User: A tryptophan stands out among the small alanines and glycines of this site on the ESX secretion-associated protein EspG from Streptomyces. I have a 77-residue minibinder to edit against it.

Target sequence: MRTVITVWPDGAEELRGWLLDAPELRGRIHRDEPATPRSGAMGPATDALIALLEPGGVAAVFAGATVAWVQSRRSNHTITVTRSDGSTIEITTRQTRNLSPQELAELAERLARPPEEDPPA

Starting binder: DNYKKLSSDDYLLIIKYIFEFVSKNKEFKKAKDDEKKFKKFLKDVVKYLEKKFGKGFDKKVIRFIERLLKFLIKAAN

Predicted complex (target, then binder):
Amino acid sequence: MRTVITVWPDGAEELRGWLLDAPELRGRIHRDEPATPRSGAMGPATDALIALLEPGGVAAVFAGATVAWVQSRRSNHTITVTRSDGSTIEITTRQTRNLSPQELAELAERLARPPEEDPPA
Amino acid sequence: DNYKKLSSDDYLLIIKYIFEFVSKNKEFKKAKDDEKKFKKFLKDVVKYLEKKFGKGFDKKVIRFIERLLKFLIKAAN
């Protein structure tokens, strides 16, 4: 399960370091380097990560850690998670602080579960 | 007496219960700088979750819970 994570206004490097504290995620969180450089506007807005996830514990650690990270930011941060089917999930610091624990768990579940991808047979 | 492999859904349920437990337990913040307090808190969380699942957890599941708690305690400024 290949997942793209963009962080705004900044913080993808901090998120990557945060996630790599978990041994399950080592070797699974990479910087998204553009294959072709875009003209101009290459500043902090290029903060993107690639997560190579598996269903189960790996995906669950990723989801829980990401929610905890965004919730912990001192100012509002927005994470856009693009899943392998092209669907997106947006998570903000303000959102995570206003959600009930049940709603936070549902958000983490959406992050960890692919929407239409089943495991290989 | 039932140690079963946890499914993907079981891991997601553990996340749900951990978020609920942490939100209701103000003592969690006190474990941020104290490994002994963290280990006690981890033991309490594991005990709570084993009751919810009606079974004991193996080492892999306990380490998963530990890592998730460590992320949450780092987030708790």

Expert: That tryptophan is target W18, and the binder meets the site with helices 1 and 4. All structures and binding effects here are inferred by computation, not observed. Each step is compared with the parent, the best design so far.

User: Binder F71 lies against target W18, D21, A22 and A65, while binder K74 touches W18 and forms a salt bridge with D21. Are F71V and K74Q together predicted to strengthen or weaken binding?

Expert: Predicted to weaken it, with no reliable bound arrangement. Losing either the ring or the charge could be responsible.

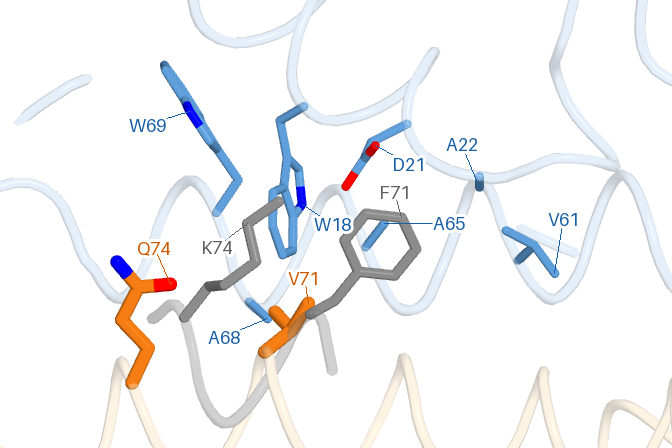
F71V and K74Q near target W18, D21, A22 and A65, with old side chains gray, new ones orange and target residues blue. Dashes in these pictures mark polar contacts in a single prediction; the text goes by what most predictions agree on, which may be fewer bonds.

User: Evaluate K74Y alone, replacing that same partner of target W18 and D21: better, worse or equivalent?

Expert: A worse predicted binder, again with no clear placement. Tyrosine, like glutamine, lacks a positive charge, which suggests the salt bridge matters.

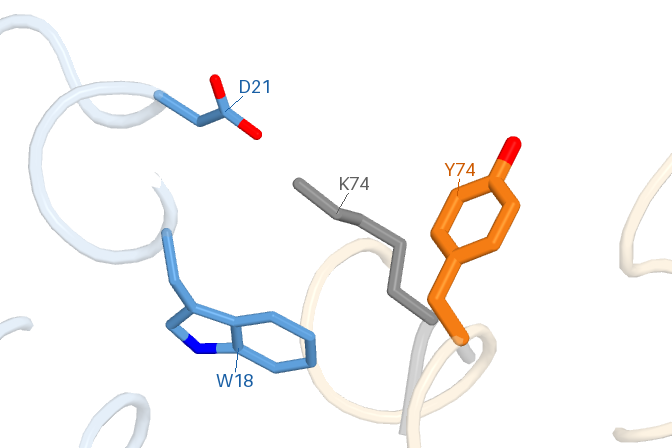
K74Y, laid onto the parent's pose, beside target W18 and D21.

User: Binder K16 rests on target A105. Characterise the effect of K16A.

Expert: Favourable: predicted binding improves, and K16A is carried forward. A16 only grazes A105, but binder F19 gains contact with target P101. Removing a long, charged side chain may let helix 1 settle against this nonpolar patch.

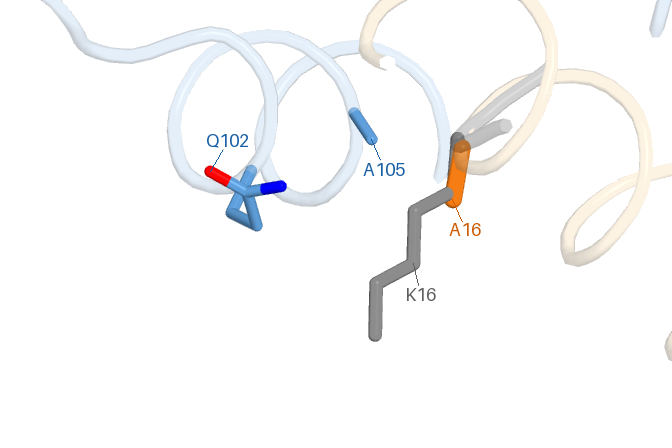
K16A beside target Q102 and A105.

User: Binder S23 just brushes target P101. Does S23W strengthen or weaken binding?

Expert: It is predicted to weaken it greatly, leaving no trustworthy pose. The rigid indole may be too bulky beside the proline.

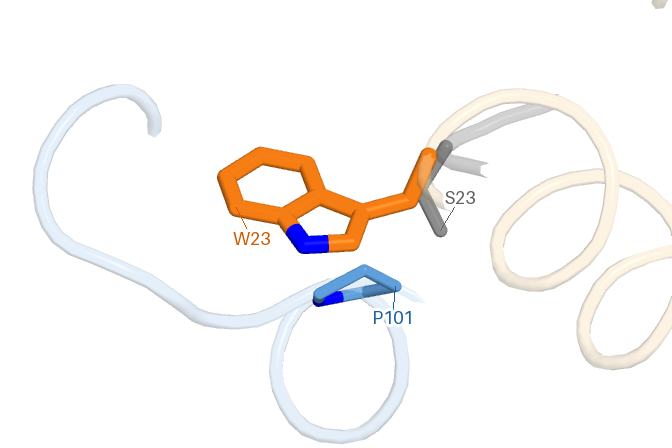
S23W beside target P101.

User: Binder L12 touches target E109, and binder E66 has no steady target contact. How do L12Y and E66K fare together?

Expert: They give a better predicted binder, and both join the parent. Y12 reaches target A60 and A108 as well as E109, while K66 still has no steady partner. Binder I15 gains target A105, and binder R63 forms a salt bridge with target E24, though binder D9 now sits near the like-charged E109. The ring's broader coverage is a plausible cause, but this step cannot separate the edits.

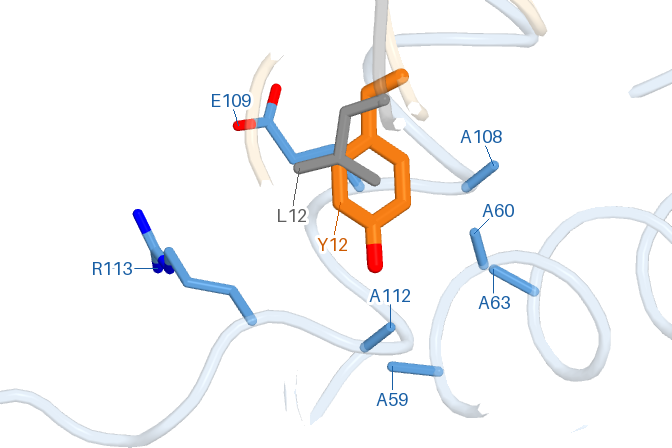
L12Y among target A60, A108, E109, A112 and R113.

User: Binder S8 hydrogen-bonds to the backbone of target G56. What is the effect of S8E?

Expert: Neutral: predicted binding is about the same, so S8 stays. E8 keeps the bond and adds contact with target P55, apparently to little benefit.

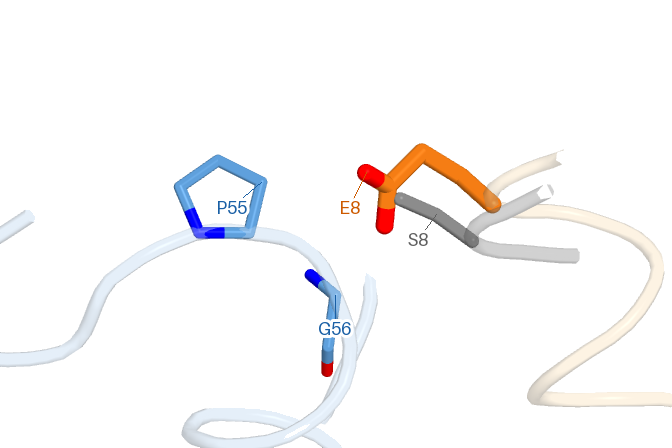
S8E beside target P55 and G56.

User: Binder Y11 covers target G56, G57 and A60, and binder E20 touches target P101. Do Y11A and E20A strengthen or weaken binding?

Expert: They are predicted to weaken it sharply, and no dependable pose emerges. Glycines leave backbone exposed for a flat ring to lie on, and alanine would probably leave a gap there. E20A may also contribute.

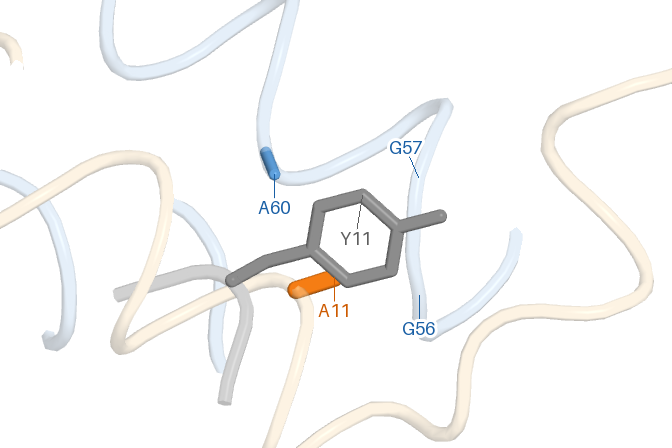
Y11A opposite target G56, G57 and A60.

User: Binder L68 sits against target G64. Is L68E better, worse or equivalent?

Expert: Equivalent in the predictions, so L68 stays. E68 still touches G64, although binder R63 loses its bridge to target E24. Glutamate's carbon stem may supply the modest packing needed here.

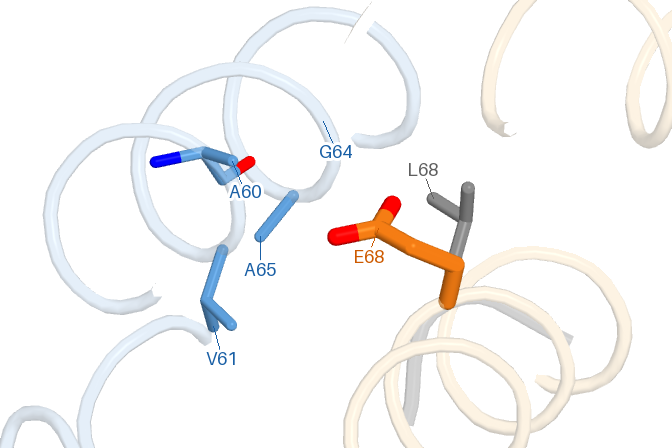
L68E near target A60, V61, G64 and A65.

User: Characterise Y11W, which changes the ring over target G56, G57 and A60.

Expert: Strongly unfavourable: predicted binding suffers. W11 touches the same residues, while binder Y12 loses target A108. The contacts hardly explain so large a drop; perhaps this spot needs tyrosine's particular shape.

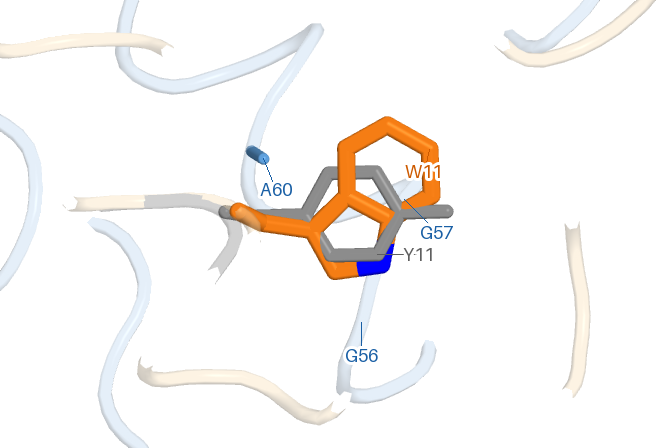
Y11W over target G56, G57 and A60.

User: Binder Y12 contacts target A60, A108 and E109. Does Y12K strengthen or weaken binding?

Expert: It is predicted to weaken it markedly. K12 lies against target A105 and E106 instead. Binder I15 gains A108, but binder S8 loses its bond to target G56 and binder F19 loses A105. Despite the nearby glutamates, this position seems to prefer broad packing to positive charge.

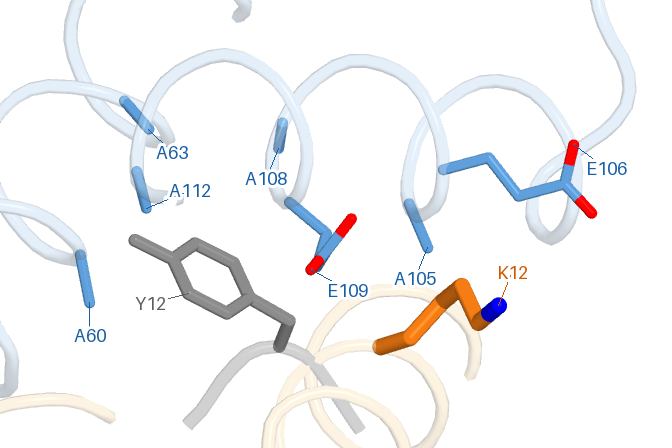
Y12K among target A60, A105, E106, A108 and E109.

User: Binder A75 nestles against target W18 and A68. Evaluate A75F.

Expert: A far worse predicted binder, with no convincing placement. There is probably too little room for a ring.

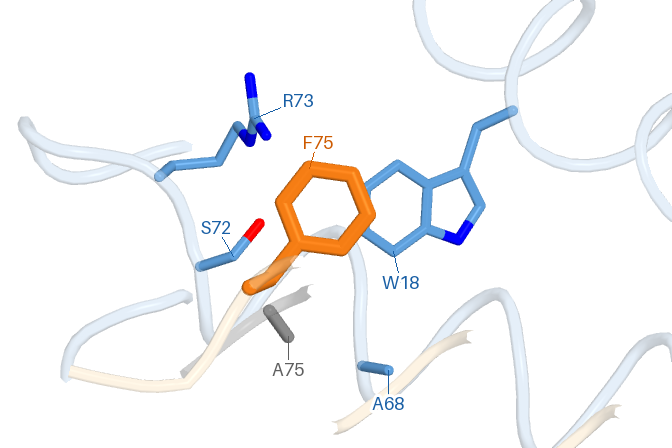
A75F, laid onto the parent's pose, near target W18, A68, S72 and R73.

User: What is the effect of A75E, at that same contact with target W18 and A68?

Expert: Very unfavourable for predicted binding. E75 instead touches target S72 and forms a salt bridge with target R73. Binder S8, F19 and R63 lose their links to target G56, A105 and E24, respectively. Both replacements suggest that a larger side chain disturbs the fit, which a new salt bridge does not repay.

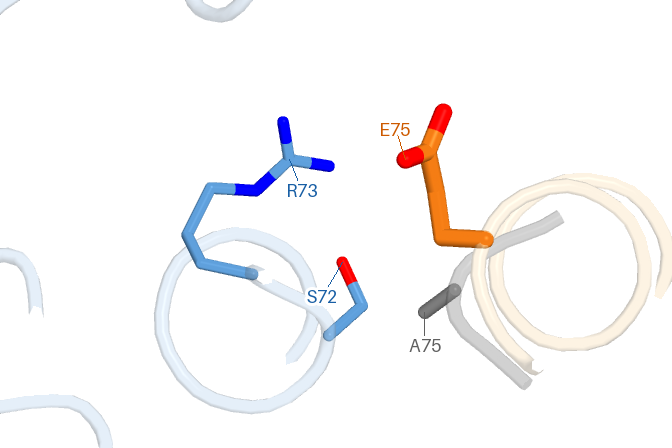
A75E near target S72 and R73, with the old binder laid onto the new pose.

User: Binder S23 skims target P101, and binder F71 spans target W18, D21, A22 and A65. Do S23T and F71L strengthen or weaken binding?

Expert: They are predicted to weaken it severely. T23 still skims P101, but L71 keeps only W18. Binder A75 trades W18 for target S72, binder F19 loses target A105, and the bridge from binder R63 to target E24 disappears. Leucine probably underfills the ring's space, though neither edit is tested alone.

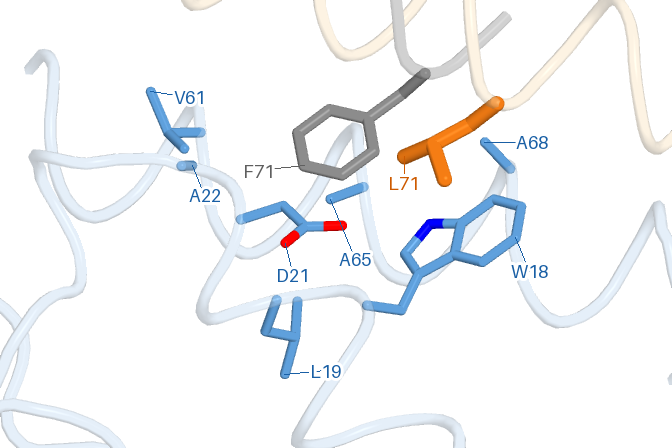
F71L near target W18, D21, A22 and A65.

User: Binder R67 lies along target A22, P23 and E24, with a salt bridge to E24. Is R67T better, worse or equivalent?

Expert: A better predicted binder, and it becomes the parent. T67 touches target A22, E24 and V61 and hydrogen-bonds to E24. Binder I15 gains target A108 and binder S23 meets target P101 more fully, while binder Y12 loses target A60 and A108, and binder E20 loses P101. With binder R63 already pairing with E24, a compact side chain may serve better than another arginine.

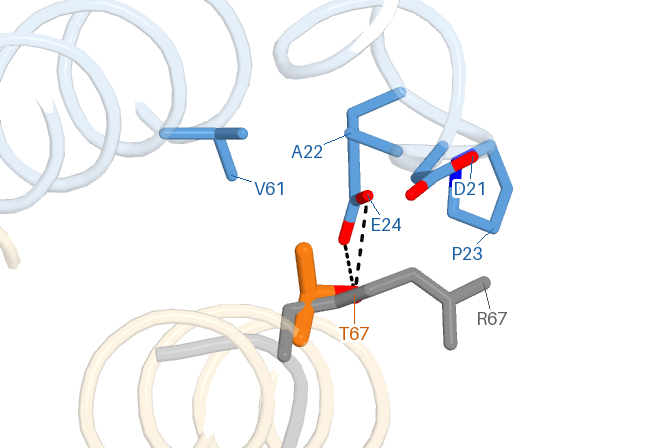
R67T near target A22, P23, E24 and V61.

User: In this parent, binder S8 still bonds to the backbone of target G56. Characterise S8E here.

Expert: Neutral: predicted binding hardly changes, and S8 stays. E8 touches target P55 but loses the hydrogen bond, suggesting that bond is dispensable.

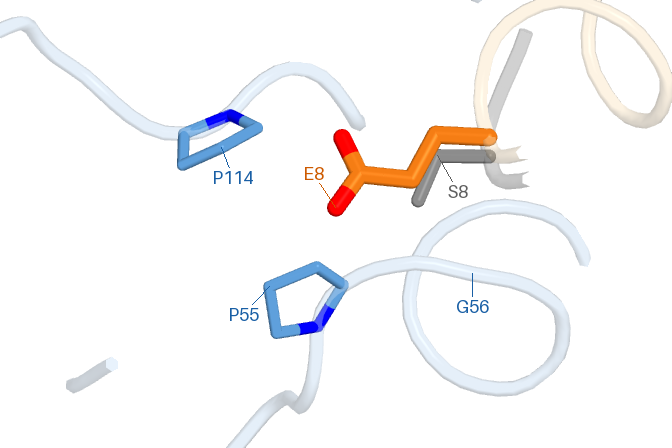
S8E near target P55, G56 and P114.

User: With binder S8 bonded to target G56 and binder S23 against target P101, do S8E and S23E together strengthen or weaken binding?

Expert: Neither; predicted binding stays about the same, and the parent is kept. E8 touches target P55 and bonds to G56, while E23 maintains the P101 contact. Flexible glutamate can perhaps bend away where tryptophan cannot.

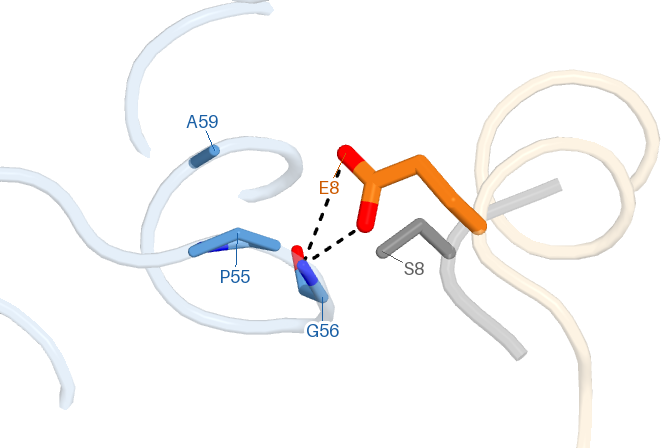
S8E near target P55, G56 and A59.

User: Which design is best overall, and what does this target want?

Expert: The best carries L12Y, K16A, E66K and R67T. It is predicted to bind far better than the start, with a confidently modelled interface.

Final binder: DNYKKLSSDDYYLIIAYIFEFVSKNKEFKKAKDDEKKFKKFLKDVVKYLEKKFGKGFDKKVIRFIKTLLKFLIKAAN

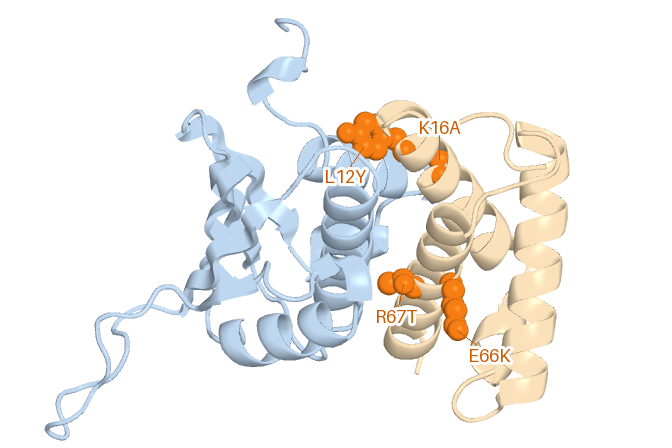
The final complex, with the target pale blue, the binder pale orange and the side chains that differ from the start as orange spheres.

On binder helix 1, the predictions favour Y11 over the target's glycine pair and Y12, which ends up against target E109, A112 and R113. Nonpolar I15 and F19 cover the patch around target A105, with a small residue at binder position 16. Binder D9 pairs with target R113.

On helix 4, they favour keeping aromatic F71, positive K74 and small A75 around target W18 and D21, although F71 is never edited alone. Binder F64 covers target A60 and V61, while compact T67 and positive R63 share target E24.

Binder positions 8, 23 and 68 tolerate glutamate without predicted gain. The predictions argue against tryptophan at 11 or 23, lysine at 12, removing the charge at 74 and enlarging 75.